# A minibinder against a DUF4942 domain-containing protein

The target is a bacterial DUF4942 domain-containing protein.

Target sequence: MKPARVTRKQMKELVSQLNGILDHIDNGMDENNEELKQMMADWNAQVVIPCGFSDFRDFSSWTSALDFTRMALNQEKYLDDFTWTELNDVINFIRKAEGSASDHSYVLQLLEINFRANPLDLIYHPDCWFNDEALFHARLTTEEIGGYLMKKSGRWLNDAPDIQLVYAIPQDIYD

Starting binder: NEVEFEIRKFKIIYQVLMFRLQQAENAGEKGAKLAEELREQIARTIRYFSIRIAEKIKEELNQ

Predicted complex (target, then binder):
């Protein structure tokens, strides 16, 4: 496994391609559109951590095109052997509010890279994360938070238990 | 106590977000869209913790 090294010119082109993908989705094209499928495939071939349709649709609500592309190119915080026990410990660390802001910045970024999702919104703004105002006061358990991160990313950890997830992750209703 | 716990959570998260915002602003035009999204995230974080802290204060006063 090698990190993708890109020039500044290549980075600008990747970001431009990513913004083009988002623009097609914003104009109503779905994952069955052949031009969009080709654009996503071409972008994914240039990165280390390939993305699905929902990743392309959703990233701009929580990060920039530049930072999303950096995450897709960045292997140093991606953990091939991440375990459920470790995920549980990281989420509990965040929820306990112990340690420094620097420690929290590191672990939040770790989750963002490994699960391509916004853990902060999931933990503290479930109304935003699920696009459902009724969930403003919802309190997810650590197990549920881990479950939604795994479900959003499609990355299920080897030692994960069966986790009951009652809320639907927002989907395009045409899908 | 529960009020102090909510304040501690808010302080840590706010510091993380403000640091990210400063980095985005320092990137100039390249960071402008991220800076806008971070300002929105900071705003919803403030709203959430303001409501949570007020709720915990009310609970404490009602003991």
């Amino acid at each position: 496994m090698k990190p993708a090294r890109v020039t500044r010119k290549q980075m600008k082109e990747l970001v431009s391609q990513l913004n083009g993908i988002l623009d097609h989705i914003d104009n109503g094209m779905d994952e069955n559109n052949e031009e969009l499928k080709q654009m996503m495939a071409d972008w994914n071939a240039q990165v280390v951590i390939p993305c699905g349709f929902s990743d392309f649709r959703d990233f701009s609500s929580w990060t920039s095109a530049l930072d999303f592309t950096r995450m897709a190119l960045n292997q140093e915080k991606y953990l091939d052997d991440f375990t459920w026990t470790e995920l549980n410990d990281v989420i509990n660390f965040i929820r306990k509010a112990e340690g420094s802001a620097s420690d929290h910045s590191y672990v939040l970024q770790l989750l963002e890279i490994n699960f391509r999702a916004n853990p902060l919104d999931l933990i503290y703004h479930p109304d935003c994360w699920f696009n459902d105002e009724a969930l403003f006061h919802a309190r997810l358990t650590t197990e549920e938070i881990g479950g939604y991160l795994m479900k959003k990313s499609g990355r299920w950890l080897n030692d994960a238990p069966d986790i009951q997830l009652v809320y639907a992750i927002p989907q395009d209703i045409y899908d | 106590n529960e009020v102090e716990f909510e304040i501690r959570k808010f302080k840590i998260i706010y510091q993380v977000l403000m640091f990210r915002l400063q980095q985005a602003e320092n990137a100039g035009e390249k960071g402008a869209k991220l800076a806008e999204e971070l300002r929105e995230q900071i705003a919803r974080t403030i709203r959430y913790f303001s409501i949570r802290i007020a709720e915990k204060i009310k609970e404490e006063l009602n003991q």

All structures and binding outcomes here are computed predictions, not measurements.

## Charged and polar contacts

Could R20K, in the binder's first helix, cost it some of its grip on the target?

Prediction: Yes, the grip loosens. Binder R20 forms a salt bridge with target E112, which lysine only grazes. The charge is the same, so arginine's reach and broad guanidinium group probably matter. The starting design remains the template, the best design so far.

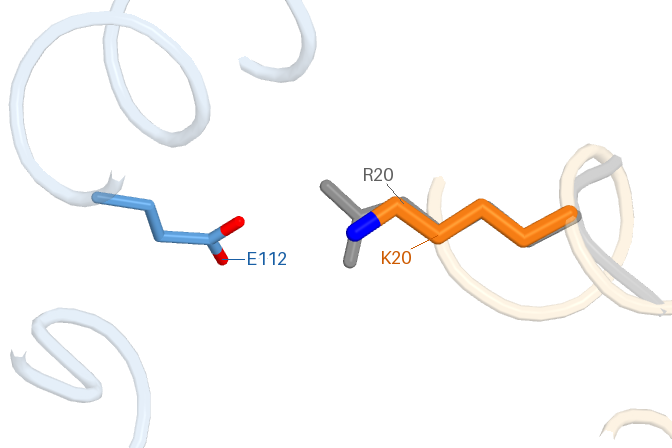
R20K beside target E112, with the old binder overlaid on the new pose, the old side chain gray, the new one orange and target residues blue. Throughout, dashed lines are the polar contacts of just the one model drawn; the description keeps to bonds found in a majority of the models.

Can the R52I mutant, altered in the second helix, out-bind the template?

Prediction: Yes, it can. Binder R52 lies near target R139, positive against positive, whereas isoleucine brushes target F136 and H137. Relief of repulsion is a likely cause, though the pose also shifts and binder Q41 gains a hydrogen bond to target N118. R52I joins the template.

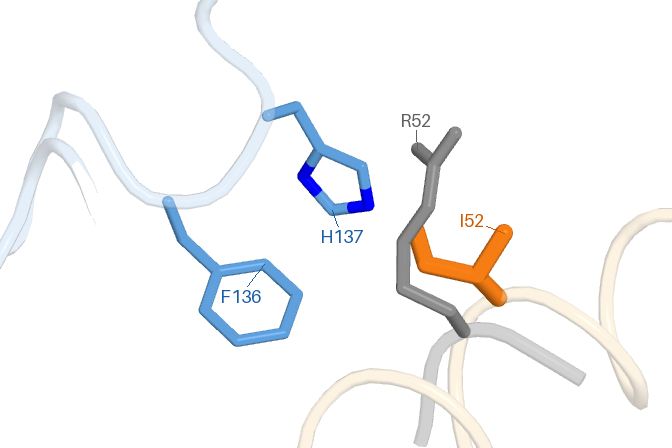
R52I with target F136 and H137.

What does Q41H, in the second helix, do to affinity?

Prediction: Nothing discernible. Histidine trades the hydrogen bond to target N118 for one to D121 and rests against L120. Binder F19 gains packing on target W62, F68 and M71, while binder R44 leaves target H125. These exchanges seem to balance, and the template keeps Q41.

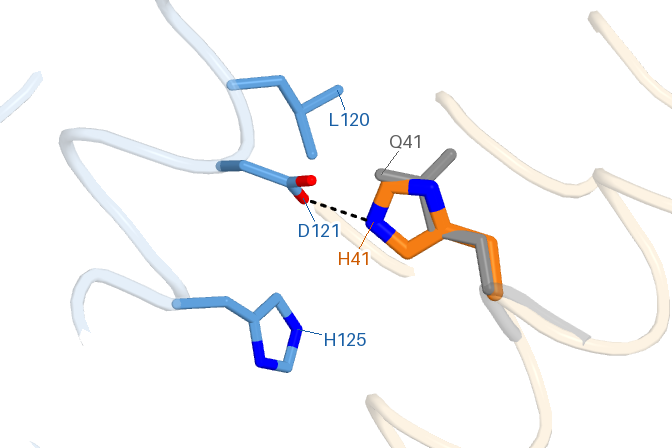
Q41H overlaid in the new pose, with target L120, D121 and H125.

## Along the second helix

How does binding fare with R47A and Y48Q together?

Prediction: It is unchanged. Binder R47 only skims target F136, so alanine gives up little. Glutamine keeps Y48's contact with target F136 but loses Y124 and H125, suggesting that the full ring is dispensable here. Neither mutation is kept.

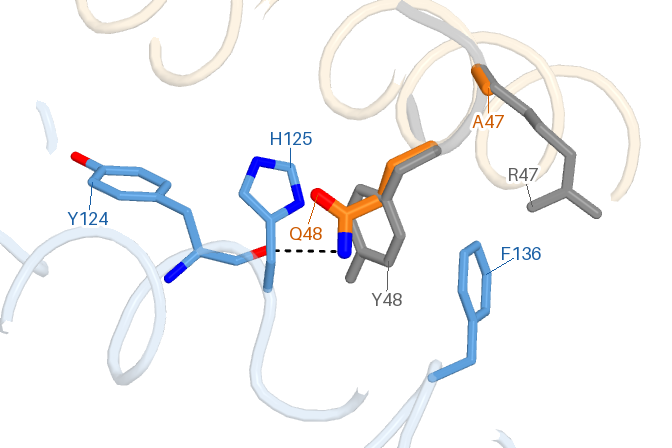
R47A and Y48Q overlaid in the new pose, with target Y124, H125 and F136.

Does the K30H mutant bind more tightly or more loosely than the template?

Prediction: Neither; it binds about as well. Binder position 30 has no stable target contact with either side chain. The pose shifts, bringing binder M18 and F19 onto target W62 while other contacts lapse. K30 stays.

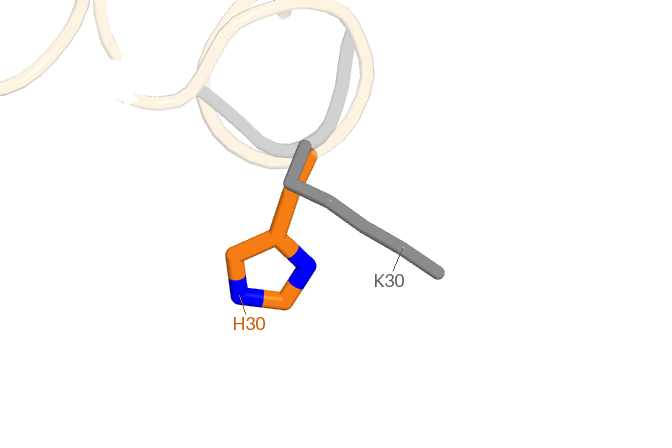
K30H overlaid in the new pose, with no target residue near enough to draw.

Will the target be bound less tightly after Y48F?

Prediction: No, about equally tightly. Phenylalanine still lies against target H125 and F136, though no longer Y124. The tyrosine hydroxyl apparently adds little, and the template is unchanged.

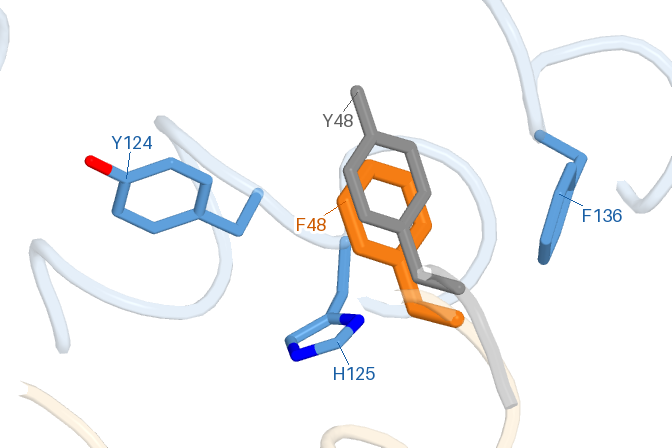
Y48F with target Y124, H125 and F136.

## Around target Y124 and K96

Could I13M in the first helix, paired with Q41K in the second, weaken the binder's grip?

Prediction: No, the grip stays as before. Methionine covers target L120 and Y124 just as isoleucine does. Binder K41 swaps the hydrogen bond to target N118 for a salt bridge with D121, but binder R44 loses its own bridge to that aspartate. One ion pair may simply replace another, and neither mutation is adopted.

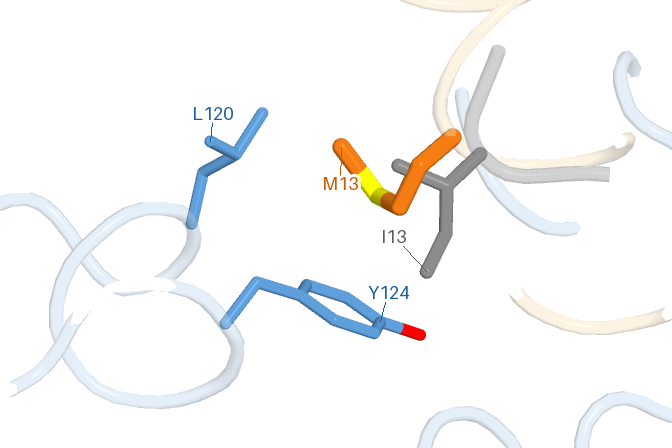
I13M with target L120 and Y124.

Can the F5Y mutant, altered early in the first helix, bind better than the template?

Prediction: No, it ties. Binder F5 leans on target K96, whereas tyrosine hydrogen-bonds to the backbone of target R95. Binder Q41 also loses its bond to target N118. A new hydrogen bond need not be a net gain, and F5 stays.

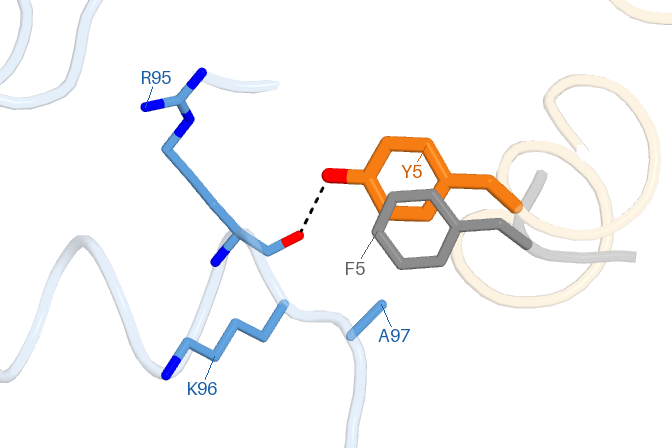
F5Y with target R95, K96 and A97.

How do Y48M and F49L together affect affinity?

Prediction: Affinity decreases. Both original rings touch target Y124; methionine retains only target F136, and leucine finds no lasting partner. Binder E55 also stops packing against target H137. Thinner packing may explain the loss, but neither mutation can be blamed alone, and both are dropped.

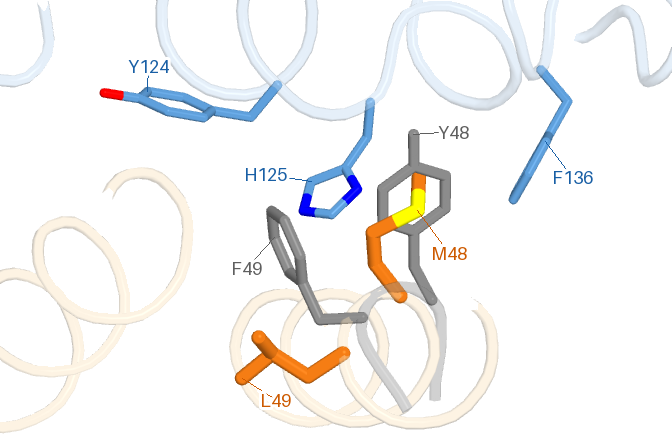
Y48M and F49L overlaid in the new pose, with target Y124, H125 and F136.

What becomes of binding with F49E alone?

Prediction: It is essentially unchanged. Glutamate gives up the ring's contact with target Y124 and scarcely reaches H125. In the shifted pose, binder Q41 bonds to target D121 and binder T45 settles against target H125, perhaps compensating. The template keeps F49.

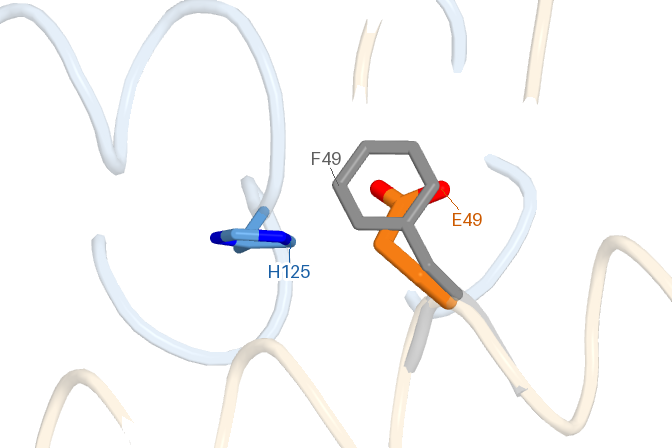
F49E overlaid in the new pose, with target H125.

## The ends and middle of the second helix

Would you expect K30R to tighten or loosen binding?

Prediction: Neither; the mutant binds about as well. Binder K30 has no consistent partner, and arginine merely grazes target N19. So light a touch seems to add nothing, and the mutation is set aside.

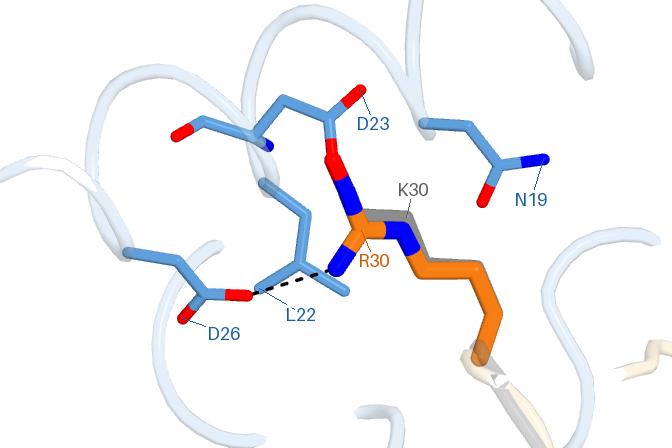
K30R overlaid in the new pose, with target N19, L22, D23 and D26.

Will the target be held less tightly after E55H?

Prediction: Yes, less tightly. Binder E55 both hydrogen-bonds to and packs against target H137, while histidine makes no stable contact. The carboxylate, a good hydrogen-bond acceptor, probably suits that ring better. E55 stays.

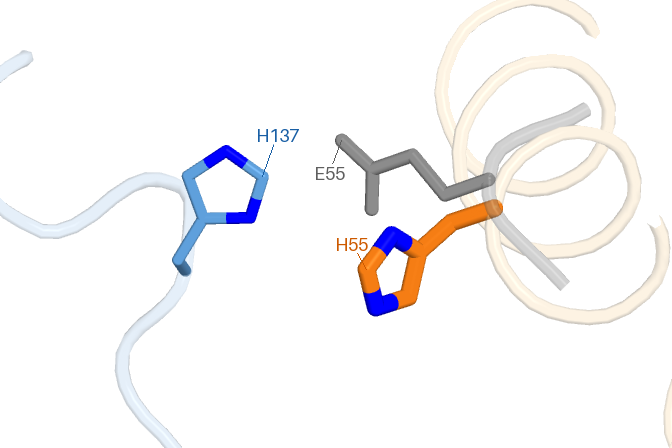
E55H with target H137.

Could Q41R cost the binder some of its hold?

Prediction: No, the hold tightens. Arginine replaces the hydrogen bond to target N118 with a salt bridge to D121. Unlike in the mutant containing K41, no bridge from binder R44 is lost, which may explain the difference. The pose also shifts, letting binder Q15 hydrogen-bond to target T63. Q41R joins R52I in the template.

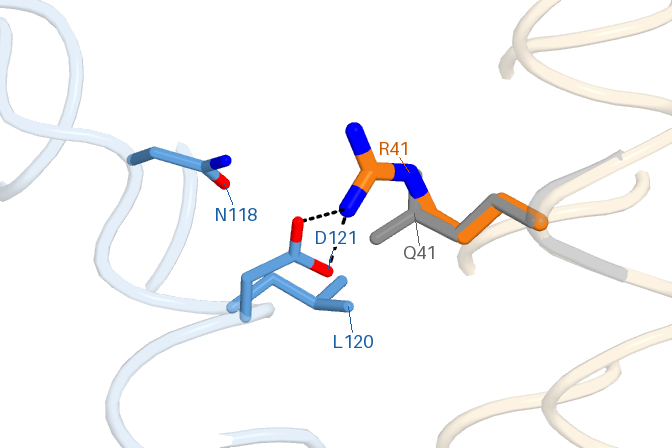
Q41R overlaid in the new pose, with target N118, L120 and D121.

## The binder's amino terminus and the target's D127 patch

Can the N1S mutant out-bind this template?

Prediction: No, it falls short. Neither asparagine nor serine, in the binder's opening loop, holds on to the target, so the contacts do not explain the result. N1 stays.

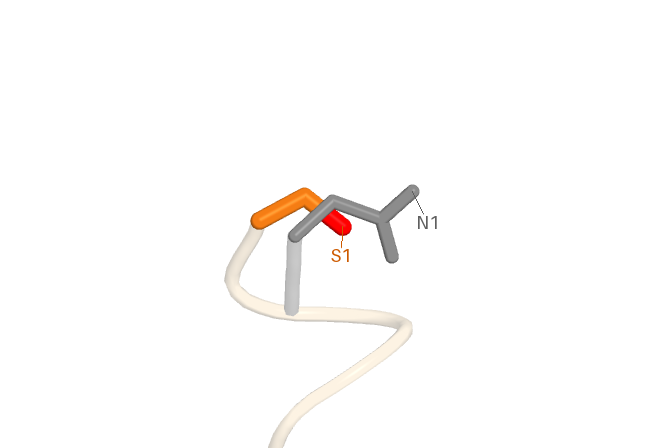
N1S, with no target residue near enough to draw.

What effect does Y48E have on affinity?

Prediction: Affinity decreases. Binder Y48 rests on target H125 and F136. Glutamate keeps F136 and hydrogen-bonds to H125, but brings a negative charge near target D127. Since neutral glutamine and phenylalanine are tolerated in earlier mutants, repulsion is a plausible cause, although binder Q15 also loses target T63. Y48 is retained.

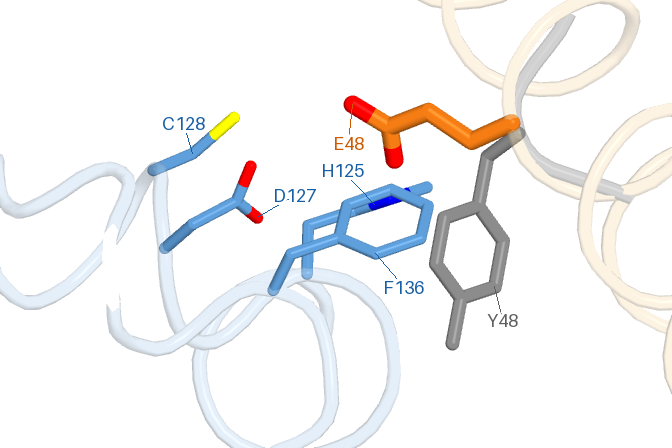
Y48E overlaid in the new pose, with target H125, D127, C128 and F136.

## Around target H104, E112 and W62

How does binding respond to I12Y in the first helix?

Prediction: It is severely impaired. Binder I12 nestles against target A97 and H104. The mutant cannot be placed reliably on the target, so its contacts are unknown; the ring may be too bulky for that space. I12 stays.

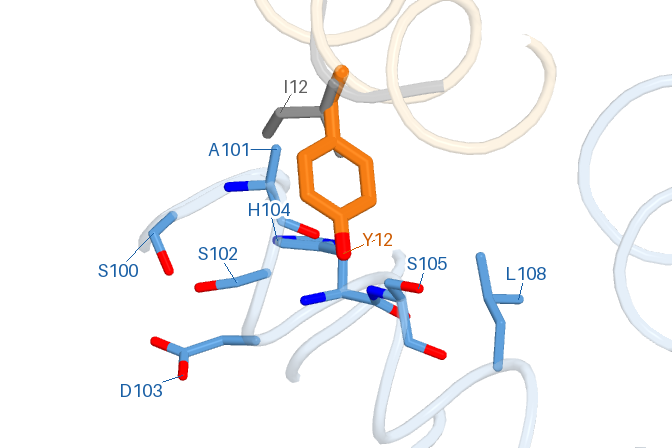
I12Y laid onto the template's pose, with target S100, A101, S102, D103, H104, S105 and L108.

Does a mutant carrying I13R and R20L bind more tightly or more loosely than the template?

Prediction: Far more loosely. Binder L20 touches target Q109 but cannot replace the salt bridge to E112. Binder R13 keeps isoleucine's contact with target Y124, yet puts a charge on a largely nonpolar patch. R20K suggests that the lost bridge contributes, though the two effects are not separated here. Both mutations are dropped.

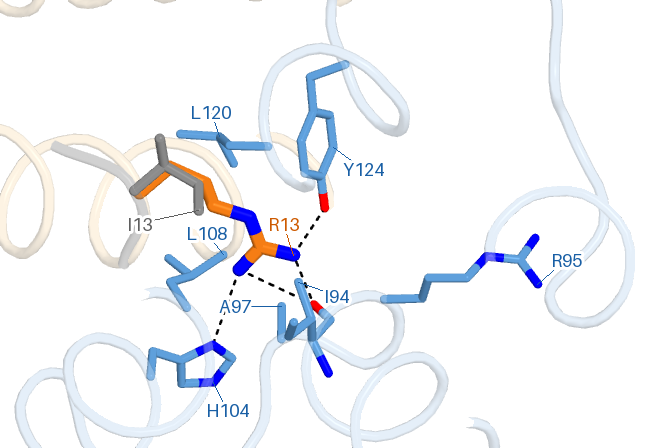
I13R with target I94, R95, A97, H104, L108, L120 and Y124.

Will the target be bound less tightly after L34R and I52D, both in the second helix?

Prediction: No, more tightly. Binder L34 has no stable contact, while arginine just reaches target E112. Aspartate gives up I52's light touch on target F136 and H137. Elsewhere, binder R41 gains packing on target D121 and C128, and binder R44 on target H125, though binder E55 loses its hydrogen bond. Better charge matching may help, but neither mutation earns the credit alone. Both enter the template.

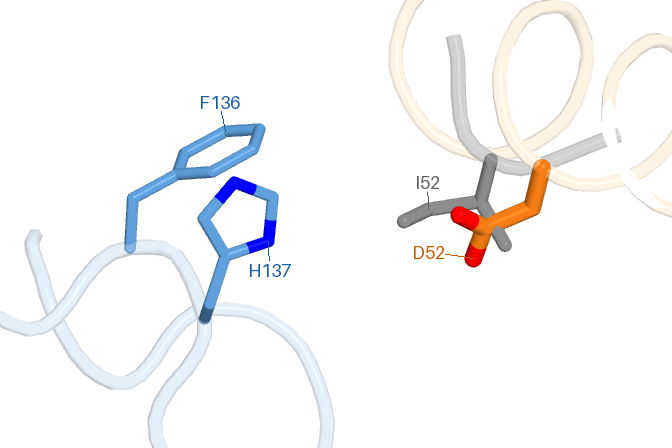
I52D with target F136 and H137.

Could M18F, in the first helix, cost the binder some grip?

Prediction: Yes, the grip loosens greatly. Binder M18 lies against target W62, whereas phenylalanine finds no lasting contact, and binder Q15 loses target W62 and T63. Flexible methionine probably fits where a rigid ring cannot. A new salt bridge from binder D52 to target R139 does not make up the loss, so M18 stays.

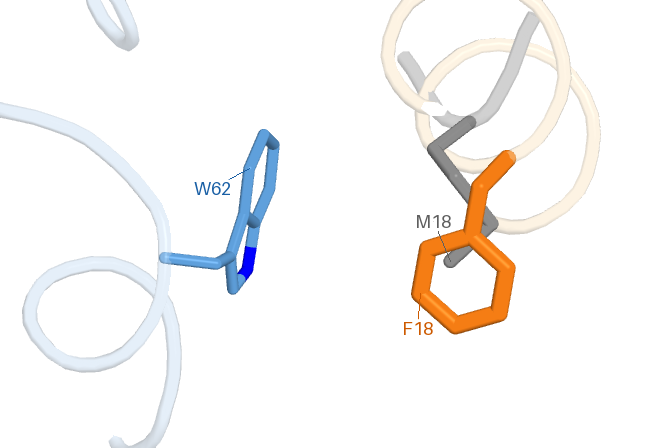
M18F with target W62.

## The whole interface

The best design differs from the start by L34R, Q41R and R52D. It is predicted to bind far better, with a confidently modelled interface.

Final binder: NEVEFEIRKFKIIYQVLMFRLQQAENAGEKGAKRAEELRERIARTIRYFSIDIAEKIKEELNQ

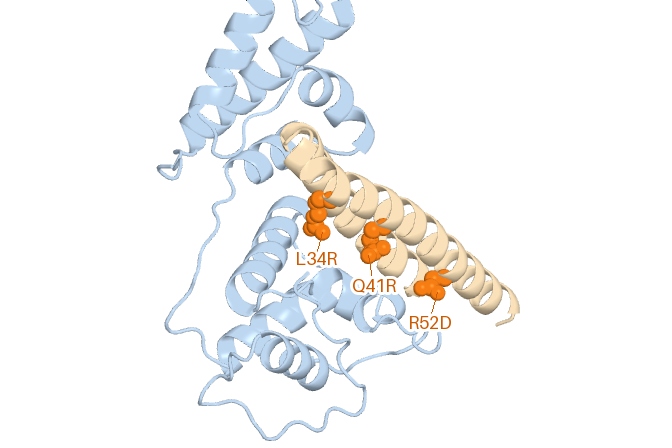
The final complex, with the target pale blue, the binder pale orange and side chains that differ from the start as orange spheres.

What, then, does this target want from a binder? On the first helix, the predictions favor compact, nonpolar I12 against target A97 and H104, flexible M18 against target W62, and arginine at 20 to reach target E112. Isoleucine or methionine suits binder position 13, over target L120 and Y124. In the final model, binder Q15 also bonds to target T63 and binder F19 sits among target W62, F68 and M71, though neither is tested by mutation.

On the second helix, the predictions favor arginine at 41 facing target D121, glutamate over histidine at 55, and no positive charge at 52 near target R139. Binder R34 and D52 are supported only as a pair. Binder positions 5 and 30 tolerate the substitutions tried.

The predictions disfavor bulky rings at binder positions 12 and 18, shorter side chains at 20, a negative charge at 48 beside target D127, and removing the rings at 48 and 49 together.